Nanobody substitutions and predicted binding to a DUF4160 protein

The target was a bacterial DUF4160 domain-containing protein: MGKVESFNLDGLDLFFNSHDHWPPHFHVRKPGQWEIRVFFLLCNQENGLNFQVKWPANAKISSKEKKQILDHVLANRSTLLIEWEAKVCTWEN

The starting nanobody, numbered sequentially like the target rather than by an antibody scheme, was: QLQLVESGGGLVQAGGSMRLSCAASRNIDIYFMGWHRQAPGKQRELVAKIIVEYTKYADSVKGRFTISRDNTKNTVYLQMNSLKVEDTAVYYCAAFLPSGDKTYWGQGTQVTVSS

Structure prediction before any mutation:
């Protein structure tokens, strides 16, 4: 598990899993509450944050949290991809 | 819901070229797109995939096949050059929506490479 270096968000853990699958993504965890996978290459202003809930099934990610994550993803997309390529060993997905 | 329609398949001689098209019924900006193929008696295999401008290819087609997209036409292409008999297969367009954890498939188009 490698920490995301591209940016920080207070109260959220941002990380890559070293043996994760395609498409490129990172994890956002709010300790004790939820974890999501963010598919940063698919995020845009029109469609918003592209993510999948890992746990729990009824996770409640606030609109403020989604916007904060989205804004930082859009500002850091290229560096996130560089980090993913360096930190994630994906062979077939 | 997303619908995908492949076109462009047919019969081609070895060494030839062919371009497949995959028309989507809606905007594909939020989808991970790919081409798969299935030869008789074999499992379906990924050939090429594209997310935005980031592409990956199976080793067997690298340097010969190029995946591309035109978002203004909601279309994904597979340009196949230097075709070999072993490229003979039904080719399927696929779209994966990560946020919905759902994969959509086209009907497939037959590519037959004759020697």

All structures and binding effects described here came from computational predictions, and none was measured.

The first mutant combined Y31F in CDR1, Y54V in CDR2 and D101P in CDR3, and it was predicted to weaken binding. It removed a hydroxyl, shrank an aromatic side chain and exchanged an acid for a rigid proline. Neither it nor the starting nanobody could be placed reliably on the target, so there were no contacts to explain the loss.

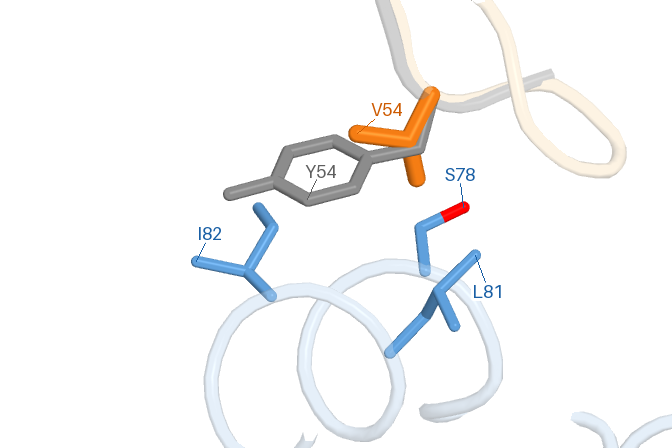
Binder substitution Y54V near target S78, L81 and I82, with the old binder laid onto the new pose, the old side chain gray, the new one orange and target residues blue. In every panel, a dashed line is a polar contact in that particular model; the text goes by what most predictions agree on, which may be fewer bonds.

Pairing I30L in CDR1 with V52T in CDR2 gave a nanobody expected to be a weaker binder than the start. Leucine moved a branch point away from the backbone, while threonine put a hydroxyl in place of a methyl group. The binding mode remained uncertain, and the two effects could not be separated.

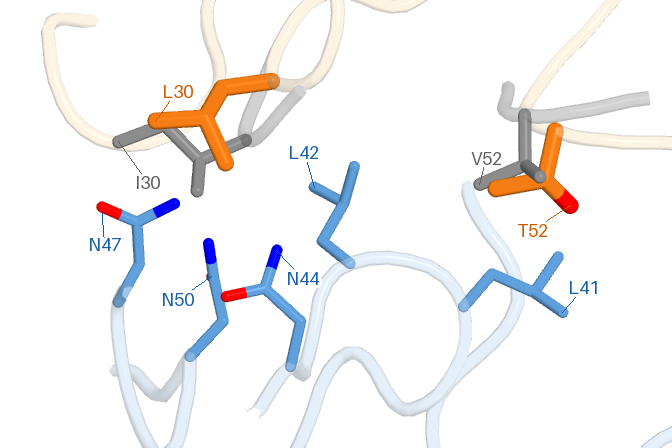
Binder substitutions I30L and V52T with target L41, L42, N44, N47 and N50.

D29T in CDR1, together with P98M and S99F in CDR3, was predicted to weaken binding. This mutant lost a negative charge and gained hydrophobic bulk. Removing the proline may also have loosened CDR3, but without a trustworthy complex that was only a guess.

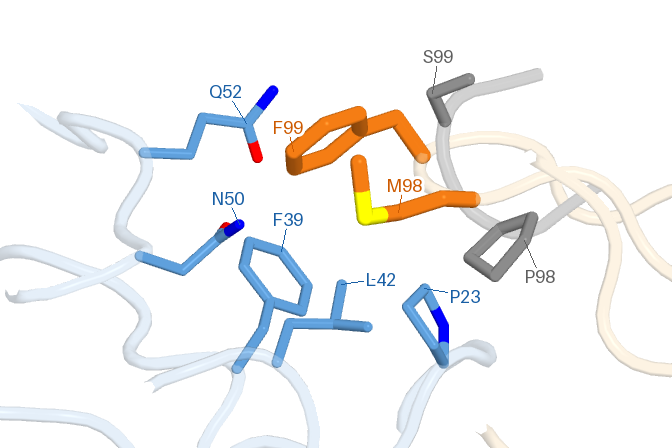
Binder substitutions P98M and S99F with target P23, F39, L42, N50 and Q52, the old binder superimposed on the new pose.

With I51F alone in CDR2, the nanobody was expected to bind more weakly than the start. The side chain stayed hydrophobic but became larger and aromatic. That suggested limited room at binder position 51, although no dependable structure was available to show a clash.

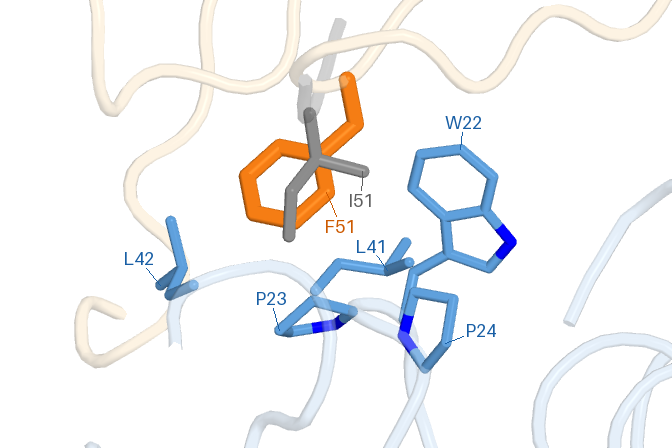
Binder substitution I51F with target W22, P23, P24, L41 and L42.

K56S, also in CDR2, was predicted to weaken binding. Serine offered neither lysine's positive charge nor its long hydrocarbon stem. Either could have mattered, and the unresolved interface gave no way to choose between them.

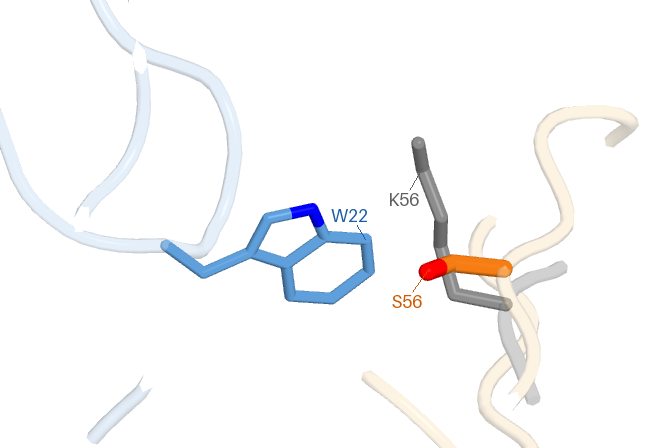
Binder substitution K56S beside target W22.

The CDR1 mutant Y31I was expected to be a weaker binder. It exchanged a flat ring with a polar tip for a branched aliphatic group. No reliable contacts accounted for the result, and the starting sequence remained the best design so far.

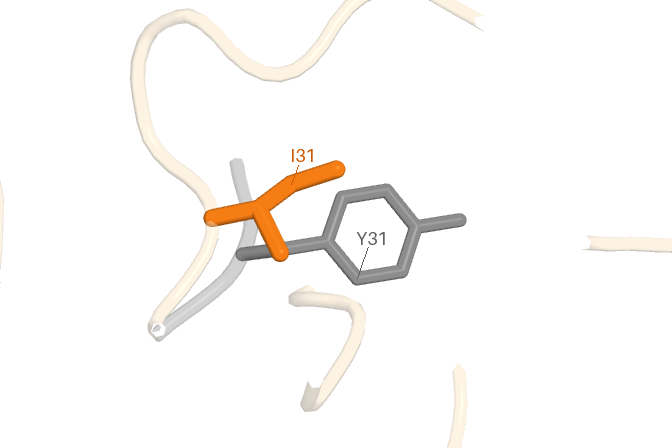
Binder substitution Y31I, with the old binder overlaid on the new pose and no target residue near enough to draw.

Making K49E and Y54N together in CDR2 was predicted to weaken binding. One substitution reversed a charge, and the other replaced a broad aromatic surface with a small amide. With the nanobody's placement still in doubt, neither could be singled out.

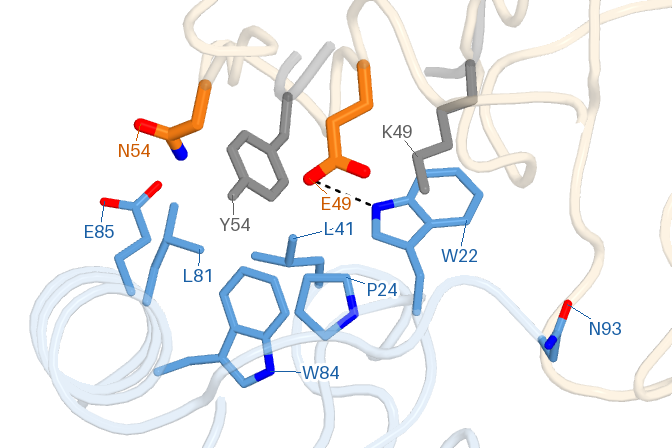
Binder substitutions K49E and Y54N with target W22, P24, L41, L81, W84, E85 and N93.

Another CDR2 pair, K49W and I51V, was predicted to strengthen binding. The nanobody now adopted a well-defined position, with its W49 against target W22, P24, L41 and W91, and its V51 against target L41 and L42. An indole ring plausibly suited that patch of tryptophan, proline and leucine, while the compact valine offered a nonpolar partner for the neighboring leucines. This mutant did not reveal which substitution mattered more. Both were carried forward into the best design so far.

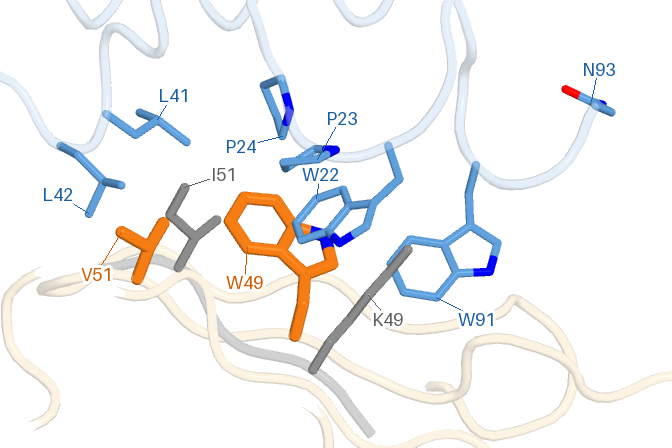
Binder substitutions K49W and I51V with target W22, P23, P24, L41, L42, W91 and N93.

On that background, Y54F, F96H and D101E together were expected to give a weaker binder. Beforehand, binder Y54 had rested against target L41, R77 and L81, binder F96 in CDR3 had met target P23 and F39, and binder D101 had hydrogen-bonded to target Q52. Afterward, the complex could no longer be modelled with confidence. A polar histidine may have been a poor match for the proline and phenylalanine, but the missing tyrosine hydroxyl or the longer acid could also have contributed.

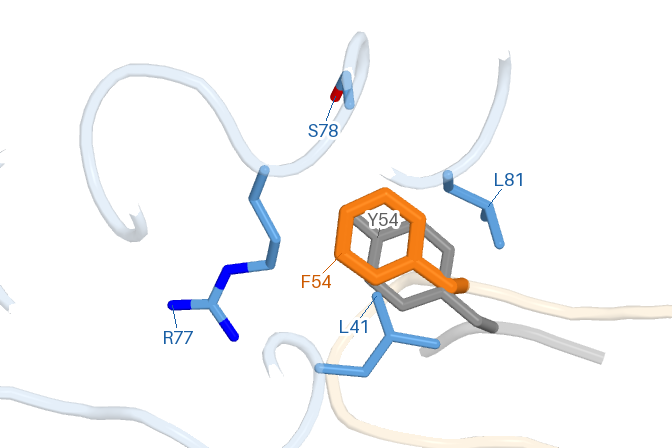
Binder substitution Y54F with target L41, R77, S78 and L81.

The combination of I30L, W49K and V51I was predicted to weaken binding greatly. It restored the original CDR2, giving up the tryptophan and valine that had covered the hydrophobic patch around target W22 and L41, and the binding mode became uncertain again. Binder I30 had only grazed target L42. Undoing the earlier gain therefore seemed the likelier cause, though the three substitutions were not tested apart here.

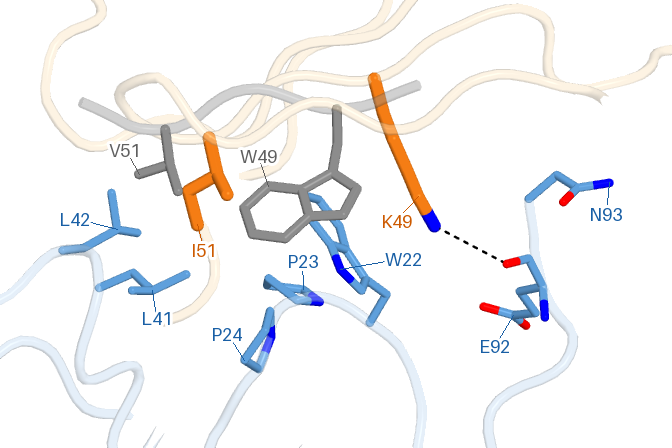
Binder substitutions W49K and V51I with target W22, P23, P24, L41, L42, E92 and N93.

Y31W on its own was expected to make a weaker binder than the best design so far. Binder Y31 had made only glancing contact with target L42, and the mutant had no reliable placement. So marginal a contact did not explain the loss, but tyrosine had now been preferred over both a larger ring and, on the starting background, an aliphatic side chain.

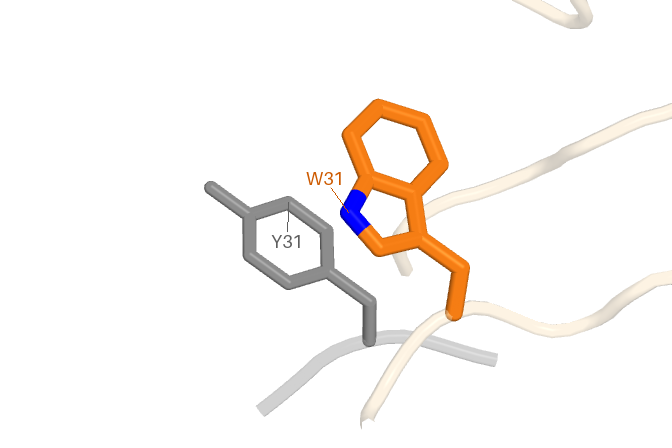
Binder substitution Y31W, with no target residue close enough to be shown.

For W49L with V51M, the prediction was much weaker binding. Binder W49 had reached target W22, P24, L41 and W91, and binder V51 had sat against target L41 and L42, whereas the mutant gave no credible complex. Both replacements were hydrophobic, so nonpolar character alone was apparently not enough. Leucine may have covered too little surface in this binding mode, or methionine may have been too long for the space valine occupied.

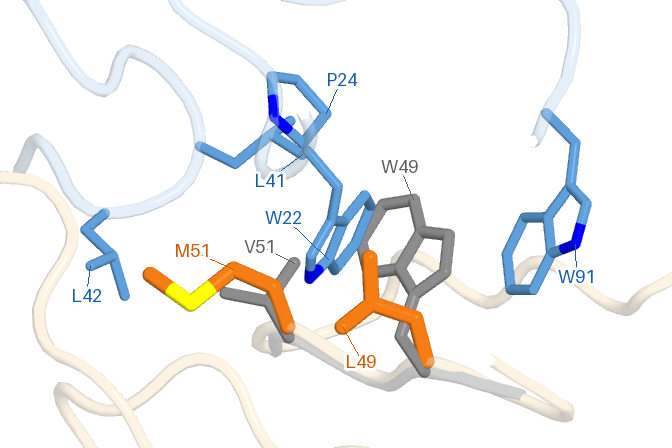
Binder substitutions W49L and V51M with target W22, P24, L41, L42 and W91, the mutant laid onto the earlier design's pose.

A mutant carrying V51L, K56R and F96L was expected to be a weaker binder. Binder V51 had touched target L41 and L42, binder K56 had formed a salt bridge with target E85 and leaned on W91, and binder F96 had covered target P23 and F39. Each replacement kept the hydrophobic or charged character of its position, yet the nanobody's placement became doubtful. Size and shape probably mattered at one or more of these sites.

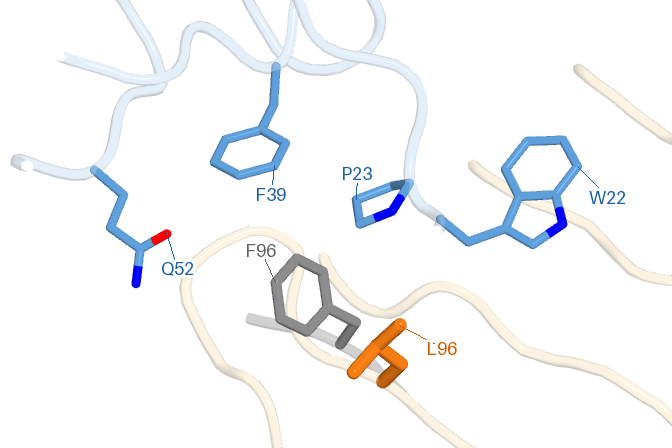
Binder substitution F96L with target W22, P23, F39 and Q52.

D29E and F32E in CDR1, combined with W49K in CDR2, were predicted to strengthen binding greatly. The nanobody shifted on the target. Binder D29 had just brushed target L42, whereas the longer E29 hydrogen-bonded to target N44. Binder F32 had spread across target W22, P23, P24, F39, L41 and L42, and binder E32 kept only W22 and P23 of these. The restored binder K49 retained only target W22 from the tryptophan's former partners.

Contacts also changed at untouched positions. Binder I30 gained packing against target N47 and a backbone hydrogen bond to target N50, and binder V51 reached target W22. Meanwhile, binder L46 left target W22 and W91, and binder Y54 left target R77. The benefit may have come from this new seating, with the methylene groups of glutamate and lysine lying against the target's tryptophan. No single substitution could take the credit, but binder W49 was evidently dispensable in this setting. All three were kept in the best design so far.

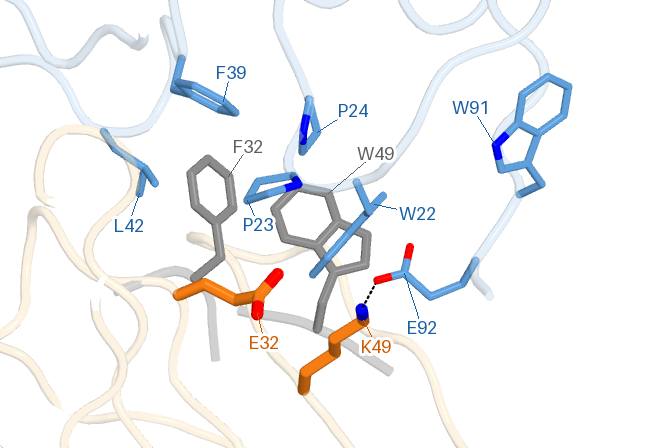
Binder substitutions F32E and W49K with target W22, P23, P24, F39, L42, W91 and E92.

I30L by itself was predicted to strengthen binding, and it was retained. Binder L30 still lay against target N47, though the backbone hydrogen bond to target N50 disappeared. Elsewhere, binder Y54 gained contact with target W22, P24 and W84. Binder E32 lost target P23, binder V51 lost target L41, and binder P98 gave up a backbone hydrogen bond to target Q52. The leucine's own contacts did not explain the gain, which may have come from the tyrosine nestling more fully among nonpolar residues. I30L had also appeared in two mutants predicted to be weaker, so its value either depended on the background or had been masked by its companions.

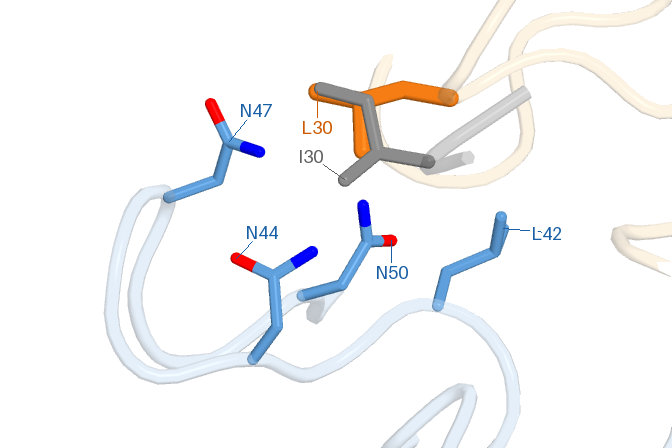
Binder substitution I30L with target L42, N44, N47 and N50.

With I50V, V51A and T55K in CDR2, the nanobody was expected to be a much weaker binder. Binder I50 and T55 had only skimmed target W22, while binder V51 had fitted against target W22, P23 and L42. The mutant could not be positioned reliably. Alanine may have been too small to fill the valine's place, although the trimmed neighbor or the added positive charge could have shared the blame.

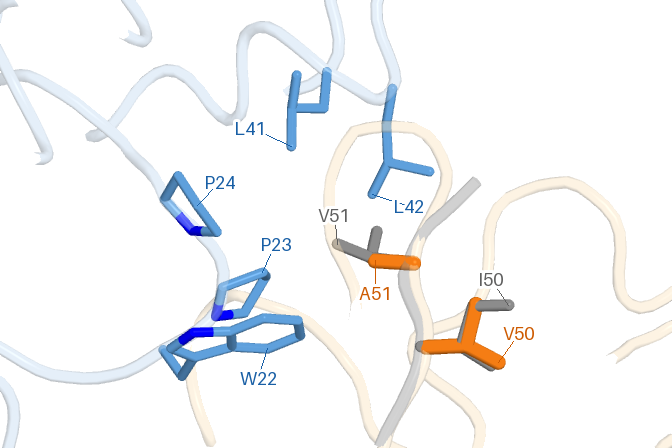
Binder substitutions V51A and I50V with target W22, P23, P24, L41 and L42, the mutant overlaid on the earlier design's pose.

The best design overall carried D29E, I30L, F32E and I51V, had a confidently modelled interface, and was expected to be a far stronger binder than the start: QLQLVESGGGLVQAGGSMRLSCAASRNIELYEMGWHRQAPGKQRELVAKIVVEYTKYADSVKGRFTISRDNTKNTVYLQMNSLKVEDTAVYYCAAFLPSGDKTYWGQGTQVTVSS

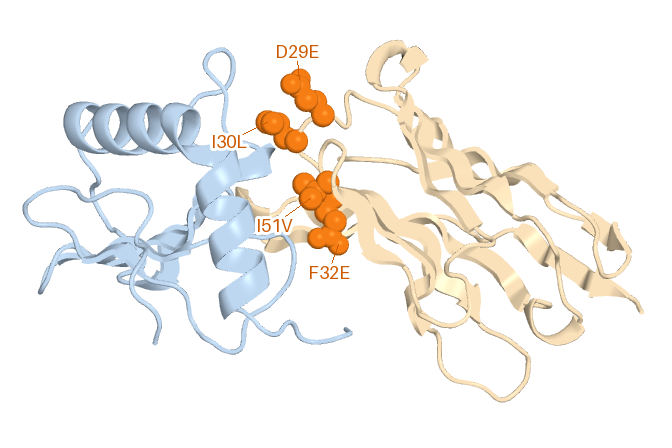
The whole final complex, with the target pale blue, the binder pale orange and the side chains changed by D29E, I30L, F32E and I51V as orange spheres.

Taken together, the predictions favored a binder that surrounded target W22 and covered the nonpolar surface beside it. Binder E32, K49 and K56 all lay against that tryptophan, so long charged side chains were acceptable there. Binder position 51 did best with a compact valine against target W22, P23 and L42, with binder V52 meeting target L41. Position 54 favored tyrosine, which contacted target W22, P24, L41, L81 and W84 and hydrogen-bonded to E85. In CDR3, the rings of binder F96 and P98 met target P23, and P98 also reached target F39 and L42. In CDR1, leucine at position 30 was preferred against target N47. Binder E29 was less clearly useful, since it ended up near the like charge of target E46.

The predictions argued against anything larger or smaller than valine at binder position 51, against isoleucine or tryptophan in place of binder Y31, and against shortening binder K56 to serine. Mutants replacing binder V52, Y54, F96 or P98 were also expected to bind more weakly, though these, like most changes at position 51, came with other substitutions. Extra hydrophobic bulk was no dependable route to stronger predicted binding: the largest gain came from a mutant that traded two aromatic side chains for charged ones.